# Fitting a nanobody to a head-to-tail stopper

A surface that mixes charges, exposed backbone and small nonpolar patches poses a chemical problem: a binder must cover the greasy parts while replacing the water it strips from the polar ones. The site considered here, on the head-to-tail stopper of an unclassified Rhizobacter, is such a surface. All structures and effects on binding below are computed estimates that no experiment has tested.

Target sequence: MLDNIFTRKLAVLYARVGRDAQFTPAGGDAQPVRVLLDEPGSTGLDGMQARAEPTIRMQSADAPNGVHRGDRFTVAGKTWAAREAGVPVLDGTELQVELKAVQT

Starting nanobody: QVQLVESGGGLVQPGGSLRLSCAASRSILSIYAMGWYRQAPGKERESVASHTPSGTLLYADSVKGRFTISRDNAKNTVYLQMNSLKPEDTAVYYCTTYDGSRGRRSWGQGTQVTVSS

Backbone model:
Amino acid sequence: MLDNIFTRKLAVLYARVGRDAQFTPAGGDAQPVRVLLDEPGSTGLDGMQARAEPTIRMQSADAPNGVHRGDRFTVAGKTWAAREAGVPVLDGTELQVELKAVQT
Amino acid sequence: QVQLVESGGGLVQPGGSLRLSCAASRSILSIYAMGWYRQAPGKERESVASHTPSGTLLYADSVKGRFTISRDNAKNTVYLQMNSLKPEDTAVYYCTTYDGSRGRRSWGQGTQVTVSS
């Protein structure tokens, strides 16, 4: 099937423009993964914008049980929790995960 | 569950090369992440290289361009080719697997790599 060519190109994209991260399912061990991080830009200089929290995408094969609410991601030295379950995107080849700041 | 057996460690001069091998006790290469961690005396164990199920290769910055991870699915074996070795690469190297369906990591017993001038 032609999906193999697409999967190889997707992996190349993650290698080129992704960021190294750690994915830690609740109750599990950390796994090095590569993610696409979409930081909301936008809150610092003007002070008027509501702060939006980041979103990541990851390849679904790297989370075969999916991502669940409260699962942790460490990326760029910061630790985040999944706000909700990861949502399949790009025909299920990726998971999109809304993140929130880890609360104490 | 999965037993991992590392080999290929040893003593080498700076600038030399070594190839580490890790044989798995069963066929897991298609669904598991495989990787190498290392631990020098007095330091925390750190990730060196990983081969994820999606096919992504991850390397610690300190080894990029010098180390290469690869898999041989037919032999249930993962390799770490280590070139241009430096004294700071001296450590015990551990093969590891990550079972993403359970969120669990398993470890081999380790193989010593010593780089001395």

Residues are numbered sequentially along each chain, without an antibody numbering scheme. The nanobody's CDR2 faces the target's P32–R34 strand and the region from Q59 to D62, while CDR3 lies by the loop around D29 and by N65. Every replacement is in the nanobody, and each variant is compared with the running best, initially the starting design.

## 1. R104T

R104T, in CDR3, brings a large predicted loss. The arginine only grazes the target's D29, yet with threonine no reliable complex emerges. Length or positive charge near this acidic loop may matter more than that light contact suggests.

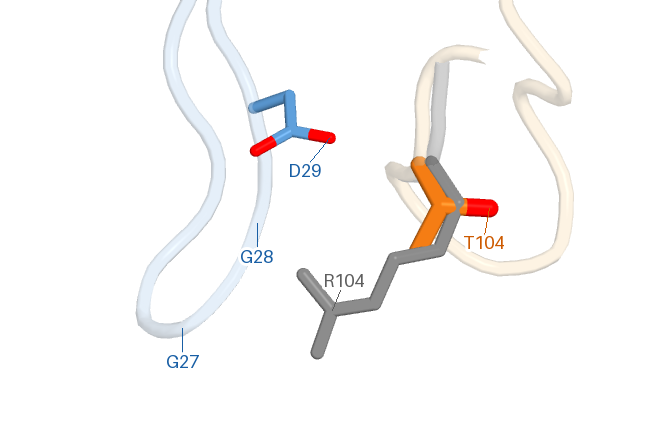
R104T beside the target's G27, G28 and D29, with the old side chain gray, the new one orange and target residues blue. Only one of the repeated predictions is pictured each time, with dashes for its possible hydrogen bonds; the text counts only contacts that most of the models share.

## 2. P53N/R104Q

P53N/R104Q is predicted to bind much more weakly. It removes both the CDR2 proline resting on the target's A61 and the positive charge near D29. The model finds no convincing placement, and either replacement could be responsible.

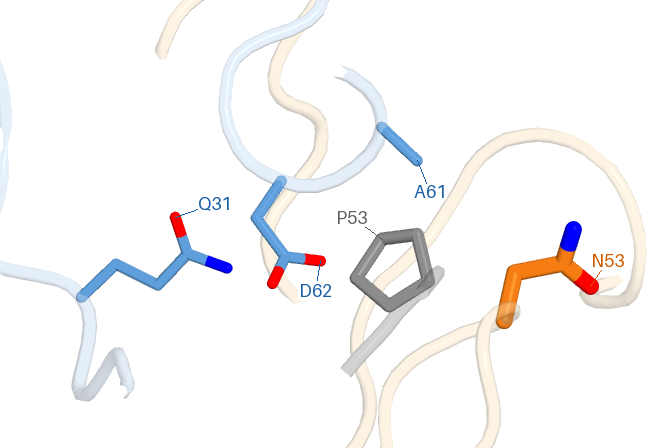
P53N near the target's Q31, A61 and D62, with the variant overlaid on the earlier pose.

## 3. A33N/L58I/R105H

A33N/L58I/R105H is predicted to bind more tightly and becomes the running best. In CDR1, alanine hardly reaches the target's Q31, whereas asparagine hydrogen-bonds to it and to the backbone of P32. In CDR2, I58 keeps leucine's packing on P32 and V33 and trades R34 for D20.

In CDR3, H105 preserves the arginine's contacts with D29 and the A30 backbone, and elsewhere the nanobody's P53 now also lies against D62. The new hydrogen bonds are a plausible source of the gain, but no replacement is tested alone.

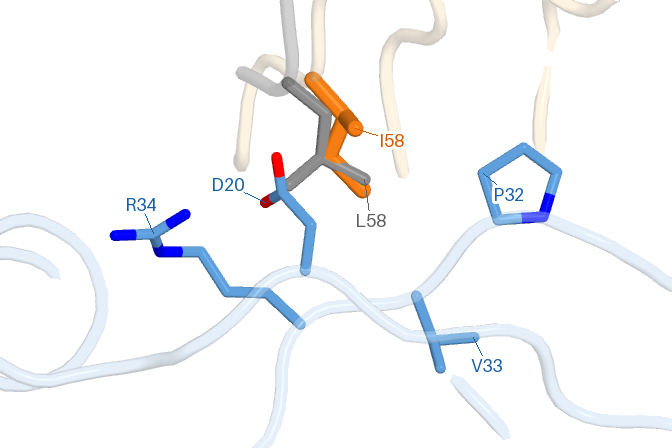
L58I against the target's D20, P32, V33 and R34.

## 4. P53T/Y98N/G100L

P53T/Y98N/G100L is predicted to be strongly deleterious, leaving the binding mode uncertain. In CDR3, Y98 packs on the target's D29 and Q31 and hydrogen-bonds to the D29 backbone, a reach that asparagine probably cannot match. The variant also gives up the proline and puts bulk where G100 skims the target's P64 and N65, so the cause is unresolved.

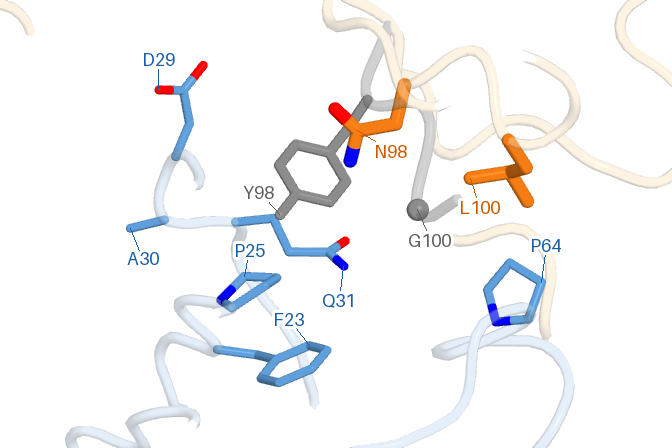
Y98N and G100L overlaid on the earlier pose, near the target's P25, D29, Q31 and P64.

## 5. S50E

A large predicted loss follows S50E. This small CDR2 serine sits against the target's P32, and the glutamate variant cannot be placed with confidence. A longer, charged side chain probably fits poorly against the nonpolar ring.

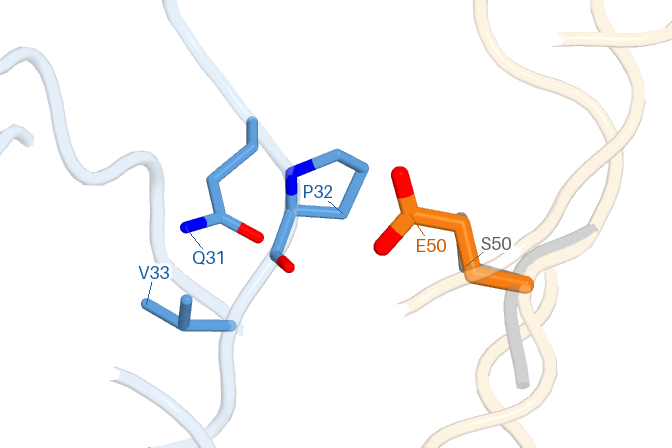
S50E overlaid on the earlier pose, beside the target's Q31, P32 and V33.

## 6. I58Y

With I58Y, the nanobody is predicted to bind far more weakly. Isoleucine nestles against the target's D20, P32 and V33, while tyrosine yields no dependable pose. The patch seems to suit a compact aliphatic group better than a long aromatic one.

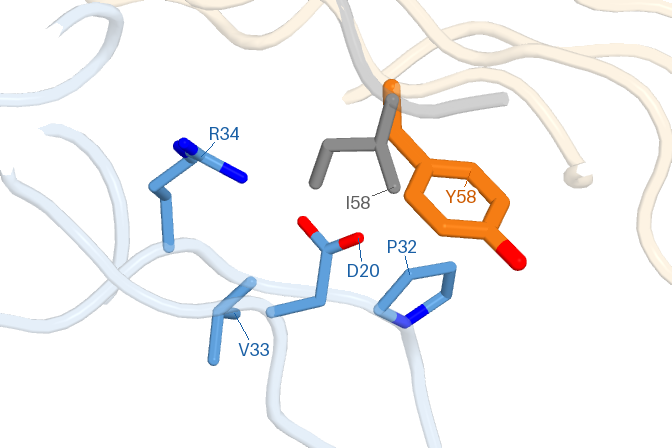
I58Y beside the target's D20, P32, V33 and R34.

## 7. P53S

P53S gives a predicted loss. Serine hydrogen-bonds to the backbone of the target's A61 but gives up proline's packing on A61 and D62, and the nanobody's N33 loses its bond to the P32 backbone. Proline may contribute both a snug surface and a rigid loop, which the new bond does not repay.

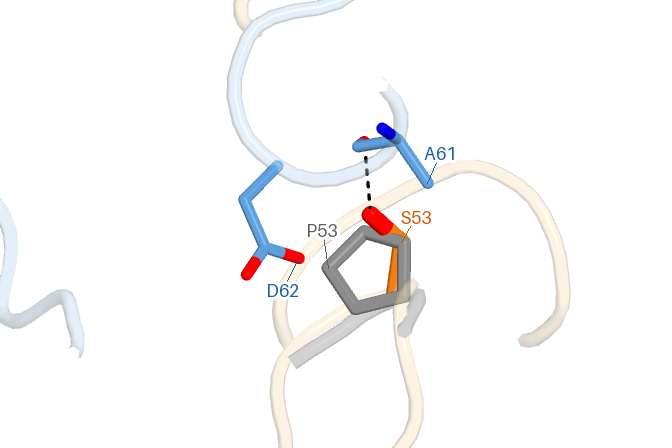
P53S next to the target's A61 and D62.

## 8. R104K

R104K is predicted to be neutral, so arginine stays. In the running best, R104 hydrogen-bonds to the backbone of the target's G27 and forms a salt bridge with D29. Lysine keeps only the hydrogen bond. Together with R104T, this suggests that a long, positive side chain matters more than the particular salt bridge.

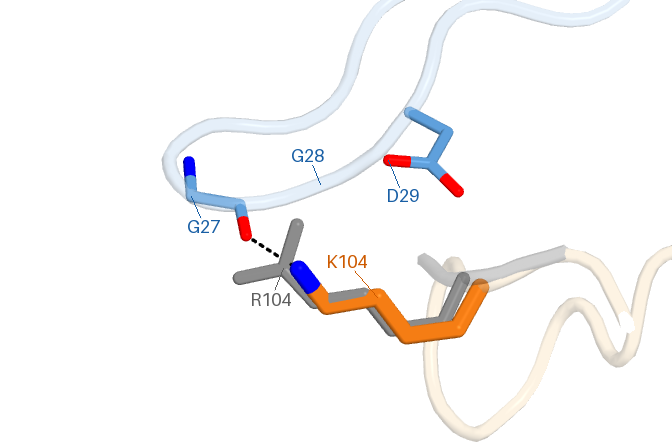
R104K beside the target's G27, G28 and D29.

## 9. T52Y/G100I/R104Y

For T52Y/G100I/R104Y, the prediction is a large loss, with no trustworthy complex. Bulky residues displace the CDR2 threonine that hydrogen-bonds to the target's D62, the glycine near P64 and the arginine engaging G27 and D29. Crowding and lost polar contacts are both plausible causes.

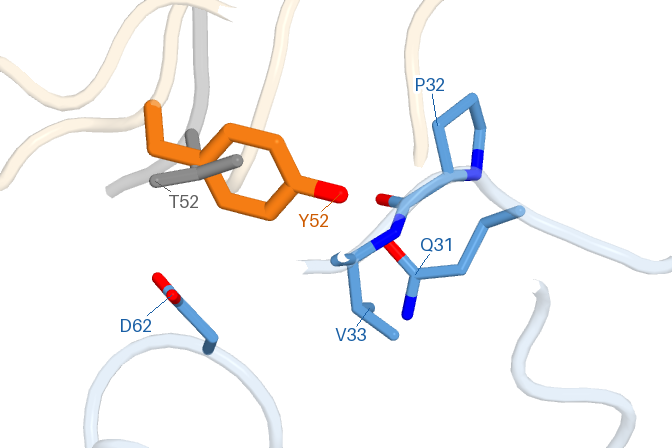
T52Y overlaid on the earlier pose, near the target's Q31, P32, V33 and D62.

## 10. S50V/I58L

S50V/I58L is predicted to bind much more weakly and lacks a well-defined pose. Both original residues touch the target's P32. The starting design accommodates leucine at 58, which casts suspicion on the branched valine, although the pair may simply fit badly together.

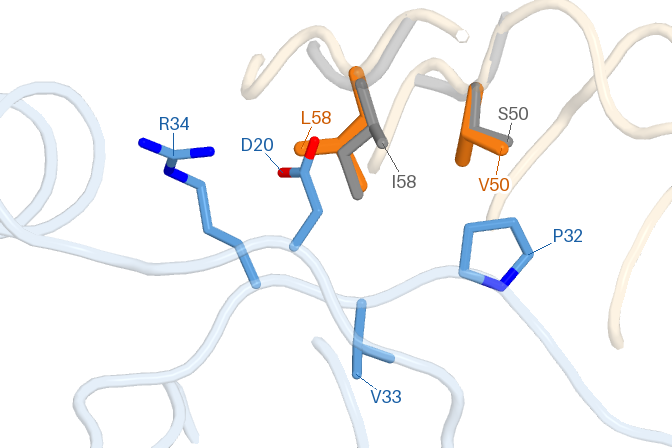
I58L and S50V overlaid on the earlier pose, by the target's D20, P32, V33 and R34.

## 11. P53H

P53H is predicted to be strongly deleterious. Histidine packs on the target's A61 and bonds to its backbone, while its own backbone bonds to D62. As with serine, however, packing on D62 and the bond from the nanobody's N33 to P32 disappear. The contacts do not explain why this loss is so much larger.

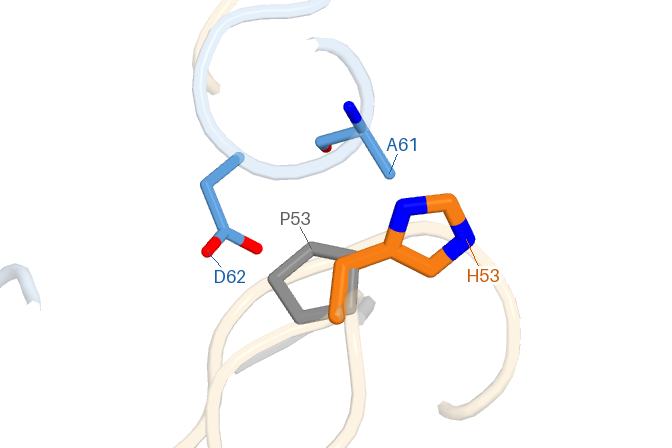
P53H next to the target's A61 and D62.

## 12. S50Y/T52I/S101G

S50Y/T52I/S101G produces a large predicted loss, and no credible arrangement is found. Tyrosine may crowd the target's P32, isoleucine lacks the hydroxyl that T52 offers to D62, and glycine could loosen CDR3 where S101 brushes P64 and N65. These effects cannot be separated.

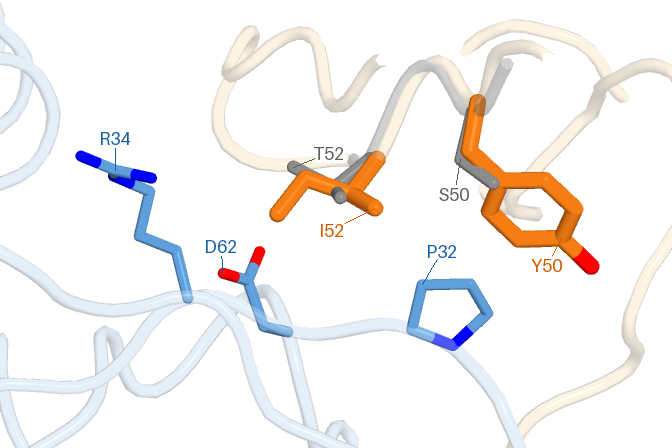
T52I and S50Y near the target's P32, R34 and D62.

## 13. T56S

T56S, in CDR2, is predicted to be beneficial and is carried forward. Serine packs on the target's R34 just as threonine does, while across the interface the nanobody's H105 gains a hydrogen bond to D29. Dropping a methyl group may let the nanobody settle differently, but the local contacts offer no explanation.

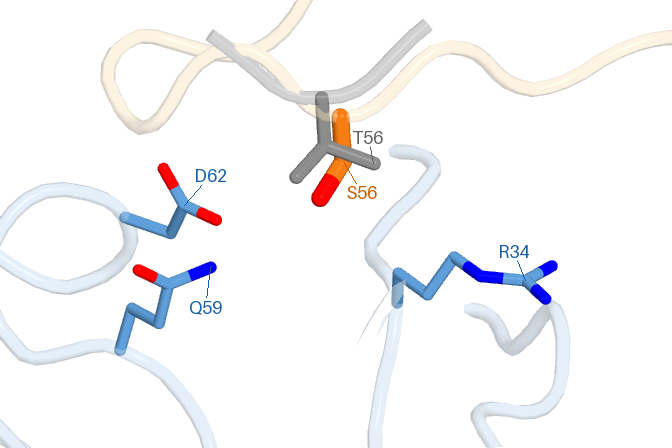
T56S near the target's R34, Q59 and D62.

## 14. S54D

The S54D variant is predicted to bind far more weakly, with its position on the target unresolved. In CDR2, S54 hydrogen-bonds to the target's Q59 and D62. Aspartate cannot normally donate a side-chain hydrogen bond, and its negative charge probably repels D62.

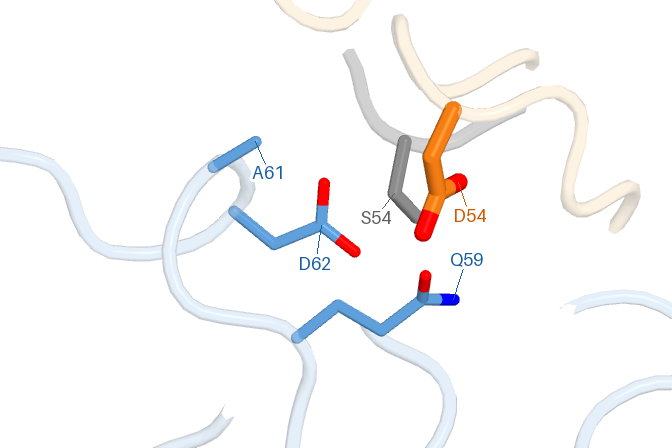
S54D overlaid on the earlier pose, beside the target's Q59, A61 and D62.

## 15. S101I/G103N

S101I/G103N yields a predicted gain and becomes the running best. Both CDR3 positions keep their backbone hydrogen bonds, 101 to the target's N65 and 103 to D29. Isoleucine adds packing on P64, and asparagine on P25. Covering these prolines appears to outweigh losing the R104 salt bridge and the recently gained H105 bond to D29, though each replacement's share is unknown.

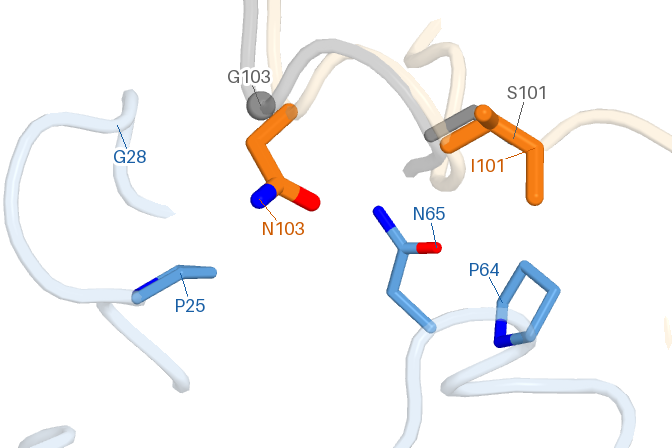
G103N and S101I near the target's P25, G28, P64 and N65.

## 16. I58H/Y98T/G100R

I58H/Y98T/G100R is predicted to be strongly deleterious, and the model settles on no reliable pose. It puts a polar ring where I58 covers the target's D20 and P32–R34, removes the tyrosine lying on D29 and Q31, and adds a long cation near P64. Any of these could disturb the fit.

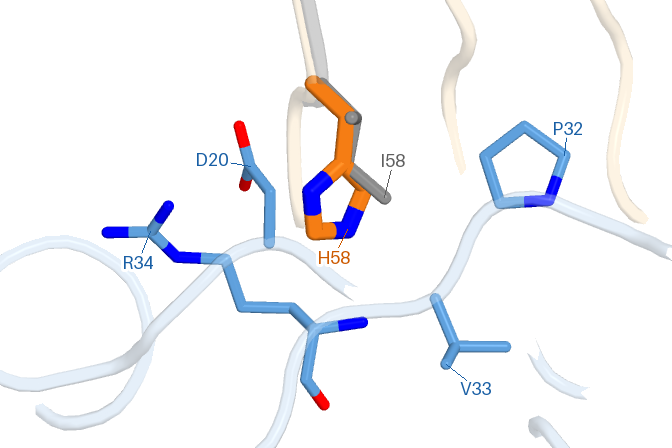
I58H overlaid on the earlier pose, against the target's D20, P32, V33 and R34.

## What this target wants from a binder

The overall best design is variant 15, which carries A33N/T56S/L58I/S101I/G103N/R105H. It is predicted to bind much more tightly than the starting nanobody, through a confidently modeled interface that also includes a salt bridge from framework residue K64 to the target's D20.

Final nanobody: QVQLVESGGGLVQPGGSLRLSCAASRSILSIYNMGWYRQAPGKERESVASHTPSGSLIYADSVKGRFTISRDNAKNTVYLQMNSLKPEDTAVYYCTTYDGIRNRHSWGQGTQVTVSS

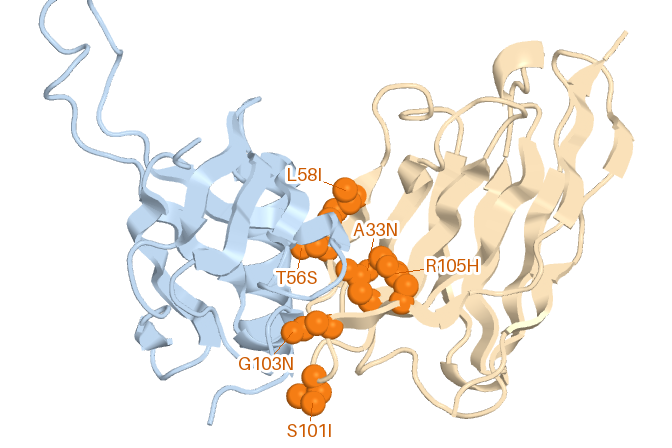
The final complex, with the target pale blue, the nanobody pale orange and side chains that differ from the start as orange spheres.

The predictions favor a compact CDR2: small hydroxyl residues at 52 and 54 to bond with the target's D62, serine at 50 against P32 and at 56 against R34, proline at 53 on A61 and D62, and an aliphatic residue at 58 over P32 and V33. In CDR1, asparagine at 33 supplies hydrogen bonds to Q31 and the P32 backbone.

In CDR3, they favor arginine or lysine at 104 near the target's G27, backbone hydrogen bonds from 101 to N65 and from 103 and 105 to D29, and side chains at 101 and 103 that cover P64 and P25. Y98 and G100 are sensible to keep, although neither is replaced alone.

The modeled outcomes argue against acidic residues at 50 or 54, tyrosine at 58, a short neutral residue at 104, and trading the proline at 53 for extra hydrogen bonds.